Client: The target is a YCII-related domain-containing protein from Aspergillaceae: MSSAPAKREFLCILPDKPGAQAKRLEVRPNHLEGVKPLVASGAIVAGGAMLNAHPADGETPSFKGSMMLAVAENEAQVLELLSKDIYTVSGVWDLENAQIIPFKSAVREAL

The starting design is a 76-residue minibinder: NELEEEVKIMQKVADDIAELAERVFKEGLDPDEYKKKAIEYLRENLNPEQFERGVDLLRIFFRVFSRMAQNPAYFQ

Folding the sequences together gives this model.
Amino acid sequence: MSSAPAKREFLCILPDKPGAQAKRLEVRPNHLEGVKPLVASGAIVAGGAMLNAHPADGETPSFKGSMMLAVAENEAQVLELLSKDIYTVSGVWDLENAQIIPFKSAVREAL
Amino acid sequence: NELEEEVKIMQKVADDIAELAERVFKEGLDPDEYKKKAIEYLRENLNPEQFERGVDLLRIFFRVFSRMAQNPAYFQ
């Protein structure tokens, strides 16, 4: 019996919906907890917040959305993962305008 | 709590939508017909905020599976 198709990286550009910042801040702790098992399993290998600008000291960041680097067999599996995130179910992410782009990492380093 | 319950509900909605979309395009069913049936089901079972999000997910999943179905290798 053949195995499942090879898993590949997908770059996910996930804009926030207009007016979503308050909800994003409210549920961010739940989002971060939900991402931990995905990181542990290798389904998410990078992620972060996209900003409208880097904030001044003490300023709350202004969020544009999220970036995630997902590992899956195809785009539908990535969408299933994204659709279950609390940011989706709480109305933070604008999945209709998200980009899920086949990707091949060359360099990934922590700051 | 109420947040955890809402998350579970919408995660199940997402799973059901993904299964429906995959079935529709794998089996060659009429996407317009099944999308309309799904919308009525969502309307009857979700509050207005959840319904709006469910319809968005339905549209997105149908679009993705429609695109994937243009390459039959995805379903073999």

Where do they meet?

Consultant: Binder helices 1 and 3 cover the target's hydrophobic A76, L79, I86, V89 and L95, among its charged E75, E80, K84 and E96. All structures and binding effects here come from computation, not measurement. Each variant is compared with its parent, the best design so far.

Client: Binder R59 forms a salt bridge with target E96. What does R to L at position 59 do?

Consultant: The calculation sees little difference. L59 has no lasting contact, and binder R63 loses its hydrogen bond to the target's E96 backbone, so both links seem dispensable here. The parent stays.

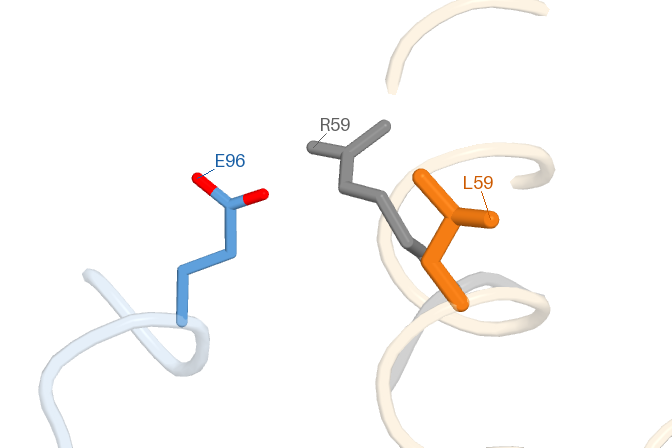
R to L at position 59 near target E96, with the old side chain gray, the new one orange and target residues blue. The close-ups each come from a single predicted structure, whose polar contacts are dashed; the text follows the consensus of the predictions, so the two can differ.

Client: What about R to H at position 63, removing that hydrogen-bonding arginine, with V to D at position 64? The valine touches target E75, A76 and L79.

Consultant: This variant underperforms badly in silico. H63 holds no contact, while D64 sits against target L79 and near E75. A carboxylate between a hydrophobic residue and another acid is probably costly, though the substitutions are not separated.

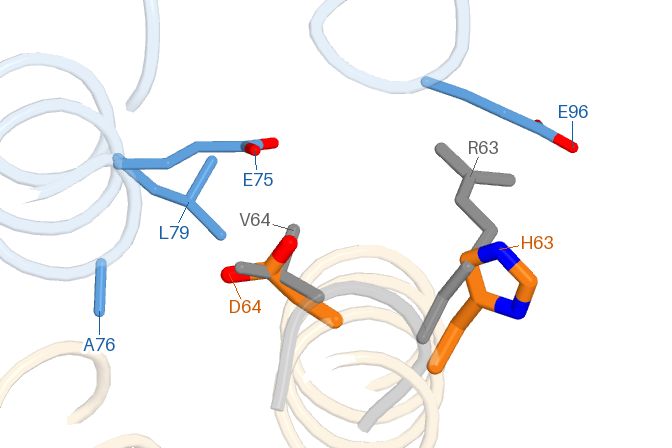
V to D at position 64 and R to H at position 63, with target E75, A76, L79 and E96.

Client: And V to I at position 64 with M to L at position 68? The methionine rests against target N74 and A76.

Consultant: By the model, that is far less likely to bind. I64 touches only target L79, L68 moves to target E75, and helix 1 loses some packing. Both remain hydrophobic, so shape may matter at one or both positions.

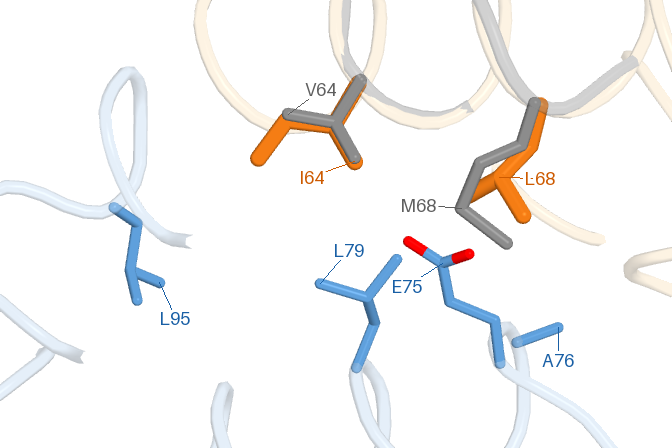
V to I at position 64 and M to L at position 68, with target E75, A76, L79 and L95 and the old binder overlaid on the new pose.

Client: Binder F65 touches target A76. Suppose F to I at position 65 accompanies R to E at position 63, beside target E96?

Consultant: The prediction is about level, and the parent remains. E63 has no stable partner and I65 only grazes target A76. Binder M68 loses its contacts, but binder Y74 reaches A76, perhaps compensating.

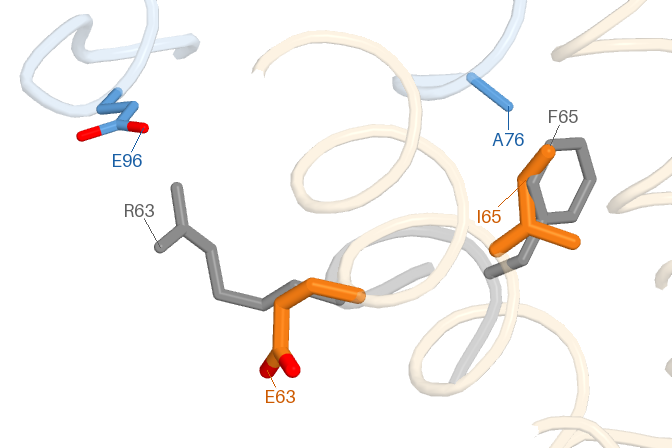
R to E at position 63 and F to I at position 65, with target A76 and E96.

Client: Binder L57 lies against target S83. How does L to K at position 57 fare?

Consultant: It is strongly disfavored by the calculation. No reliable binding arrangement emerges, so contacts cannot explain it, but burying a charge is a plausible cost.

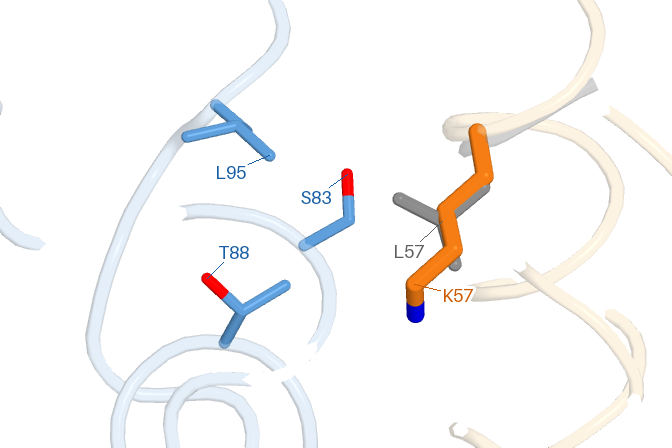
L to K at position 57, with target S83, T88 and L95.

Client: What of D to W at position 15 with R to Y at position 59? The old residues form salt bridges with target K84 and E96, respectively.

Consultant: The pair falls far below the parent in silico, and the binder cannot be placed with confidence. Losing R59 was tolerated earlier, so suspicion falls on the bulky rings or the loss of D15.

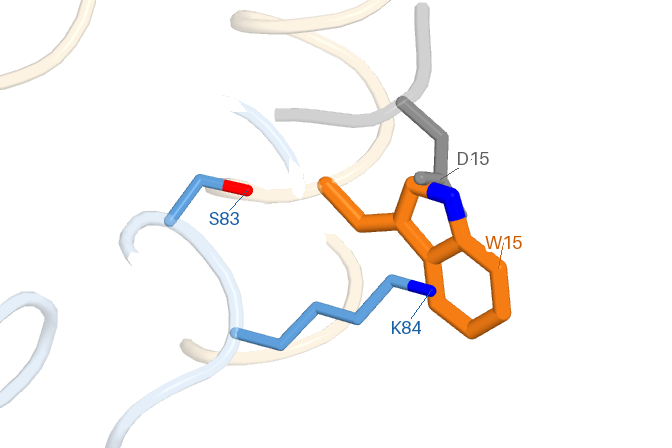
D to W at position 15, with target S83 and K84.

Client: Take A to V at position 18, which touches target E80, with R to K at position 63, which bonds to target E96.

Consultant: The calculation disfavors it. V18 still meets E80, while K63 makes no lasting contact. Valine suits helices less than alanine does, which may contribute, but either substitution could be responsible.

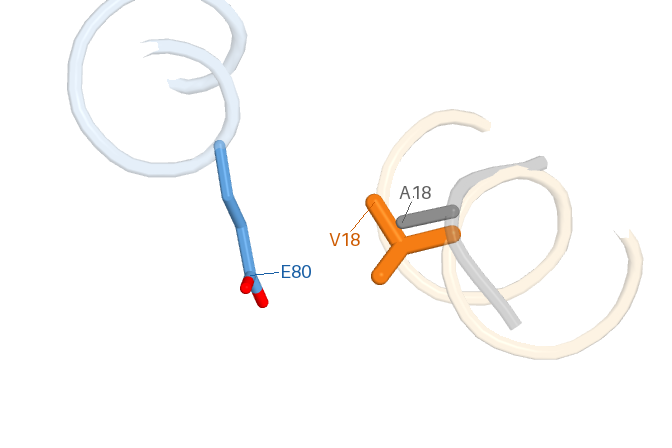
A to V at position 18, with target E80.

Client: Binder I60 nestles against target L79, L95 and E96. What happens with I to V at position 60?

Consultant: It outperforms the starting design in silico and becomes the parent. V60 keeps the same partners, and binder A14 now reaches target S83. Removing one methyl group may let the helices settle closer.

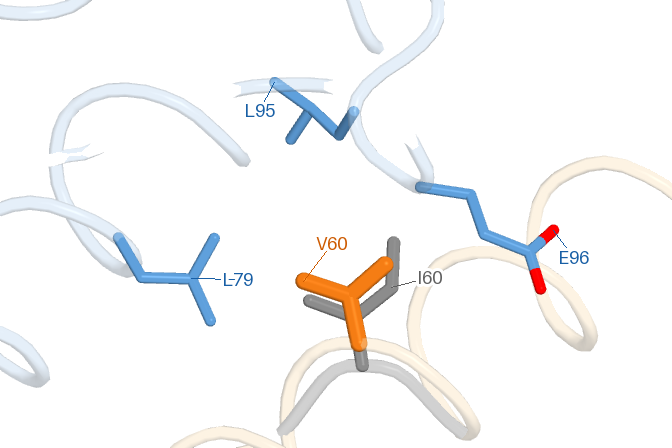
I to V at position 60, with target L79, L95 and E96.

Client: Binder R63 still bonds to the backbone of target E96. What about R to Y at position 63?

Consultant: Binding becomes less likely, by the model. Y63 leans on E96 without that bond, and the binder shifts, taking its V7 and M10 off target V89. Accommodating the ring may disturb the wider fit.

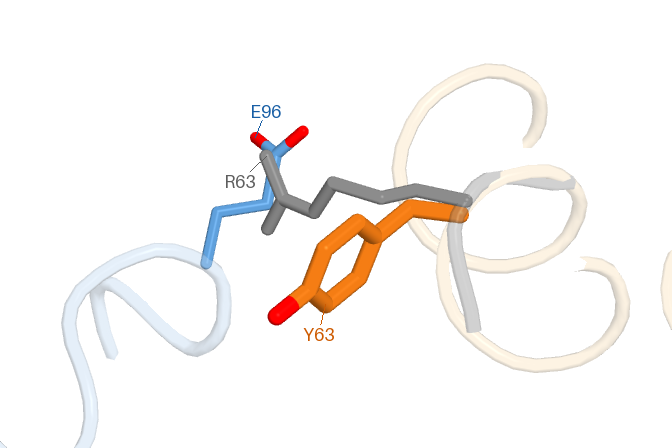
R to Y at position 63 near target E96, with the old binder overlaid on the new pose.

Client: And R to Q at position 59 with R to D at position 63? Both arginines engage target E96.

Consultant: That variant underperforms in silico. Neither new residue holds a contact. Removing both positive charges and adding an acid probably suits the surroundings of E96 poorly, although earlier variants tolerated losing either arginine.

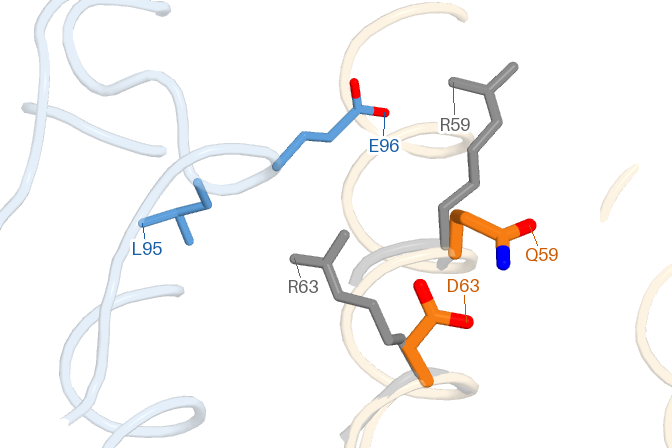
R to D at position 63 and R to Q at position 59, with target L95 and E96.

Client: What does D to S at position 15 do, given the aspartate's salt bridge with target K84?

Consultant: The computed outcome is essentially unchanged, so D15 stays. Serine hydrogen-bonds to K84, suggesting that a small polar group can stand in for the charge.

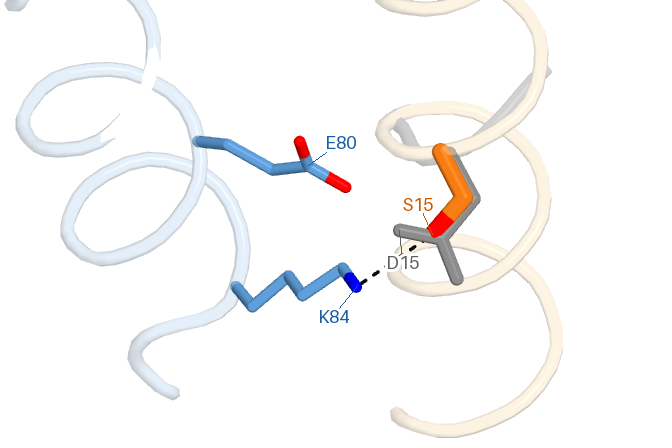
D to S at position 15, with target E80 and K84.

Client: Consider E to N at position 6 with Y to F at position 74. The glutamate has no regular contact, and the tyrosine, in a loop, touches target N74.

Consultant: The calculation favors this variant, and both substitutions carry forward. N6 just brushes target V89, F74 has no settled contact, and binder D15 comes near the like-charged target E80. These contacts do not explain the gain.

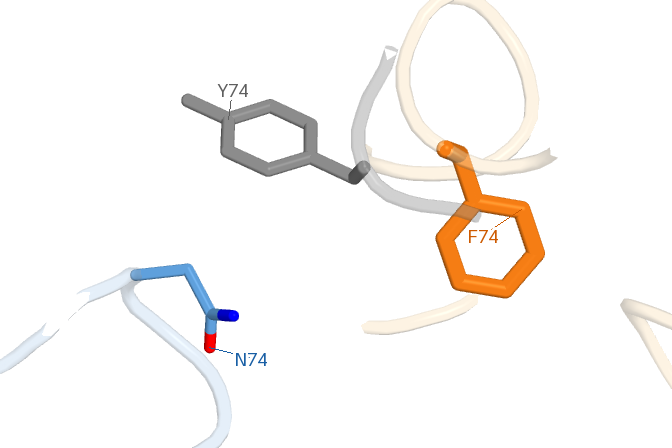
Y to F at binder position 74, with target N74.

Client: How about V to M at position 7 with F to I at position 61? The valine touches target I86 and V89, and the phenylalanine target L79, E80 and S83.

Consultant: By the model, this is more likely to bind, making it the new parent. The binder shifts: M7 meets target N30 and I86, I61 keeps only target S83, and binder Q11 and A14 gain packing against target I86 and K84, respectively. A longer side chain on one helix and a smaller one on the other may together improve the seating.

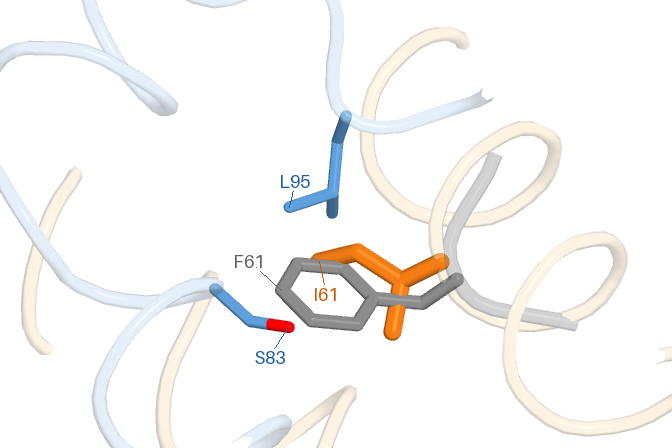
F to I at position 61, with target S83 and L95 and the old binder overlaid on the new pose.

Client: Now binder E22 touches target A76 near E80, and binder V64 touches target L79, L95 and E96. What of E to Y at position 22 with V to P at position 64?

Consultant: In silico, it underperforms by a wide margin. Y22 has no lasting contact, and P64 meets target A76 and L79 in a shifted pose. Proline lacks a backbone NH and probably distorts helix 3, though its effect is not isolated.

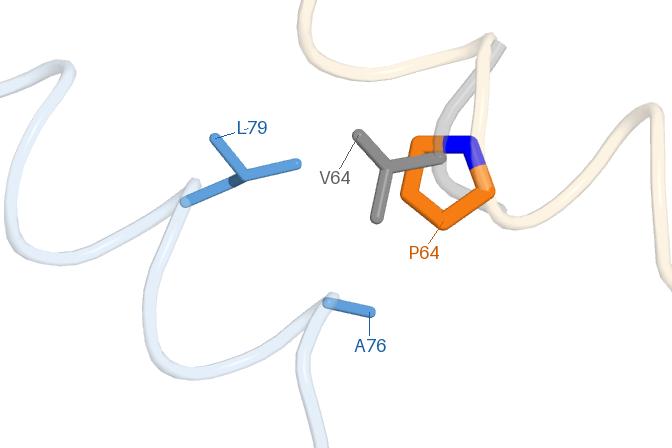
V to P at position 64, with target A76 and L79 and the old binder overlaid on the new pose.

Client: In this parent, binder L57 lightly contacts target T88 and V89. And L to F at position 57?

Consultant: The model makes binding much less likely. The ring lies against target L79, E80 and S83, and the binder moves, separating its M7 from target N30 and its Q11 from target I86. The bulk seems to force a poorer arrangement despite adding contacts.

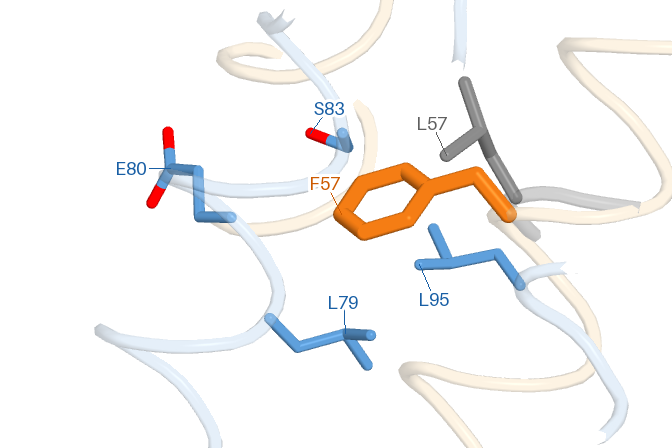
L to F at position 57, with target L79, E80, S83 and L95 and the old binder overlaid on the new pose.

Client: Binder R53 hydrogen-bonds to the backbone of target T88 and V89, near the positive target K17. What does R to G at position 53 do?

Consultant: It is heavily disfavored by the calculation. G53 holds no contact, the pose changes, and binder E22 leaves target A76. Lost hydrogen bonds and a more flexible helix probably outweigh any relief of repulsion.

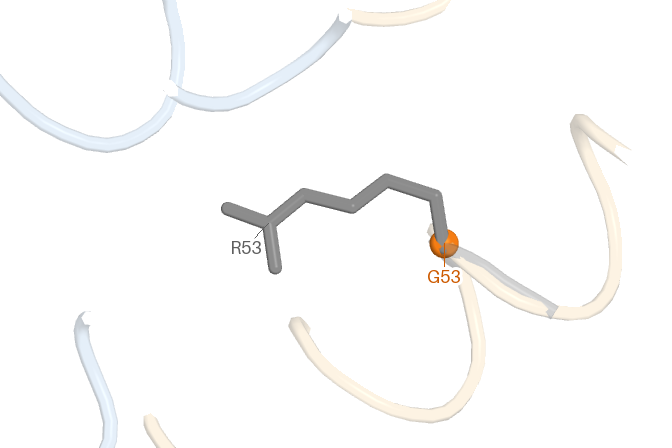
R to G at position 53, with the old binder overlaid on the new pose.

Client: Which design comes out best overall?

Consultant: The one combining E to N at position 6, V to M at position 7, I to V at position 60, F to I at position 61 and Y to F at position 74: NELEENMKIMQKVADDIAELAERVFKEGLDPDEYKKKAIEYLRENLNPEQFERGVDLLRVIFRVFSRMAQNPAFFQ

It far outperforms the starting design in silico, with a confidently predicted interface.

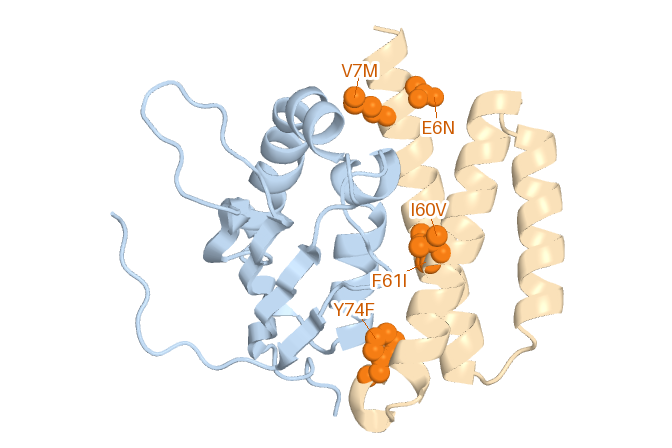
The final complex, with the target pale blue, the binder pale orange and side chains that differ from the start as orange spheres.

Client: So what does this target want from a binder?

Consultant: The predictions favor modest hydrophobic side chains along binder helix 3: leucine at 57, and valines at 60 and 64 over target L95 and E96. Binder M7, against target N30 and I86, and binder I61, against target S83, are favored as a pair, as are binder N6 and F74. In the final pose, binder F65, M68 and F74 gather around target L79, and F74 also makes backbone hydrogen bonds with target E75 and A76.

Around that core, the predictions favor arginine at binder position 53 for the backbone of target T88 and V89, aspartate or serine at 15 for target K84, and an arginine retained near target E96. They disfavor lysine or phenylalanine at binder position 57, glycine at 53 and tyrosine at 63. Every variant replacing binder V64 also fares much worse in silico, though each carries a second substitution.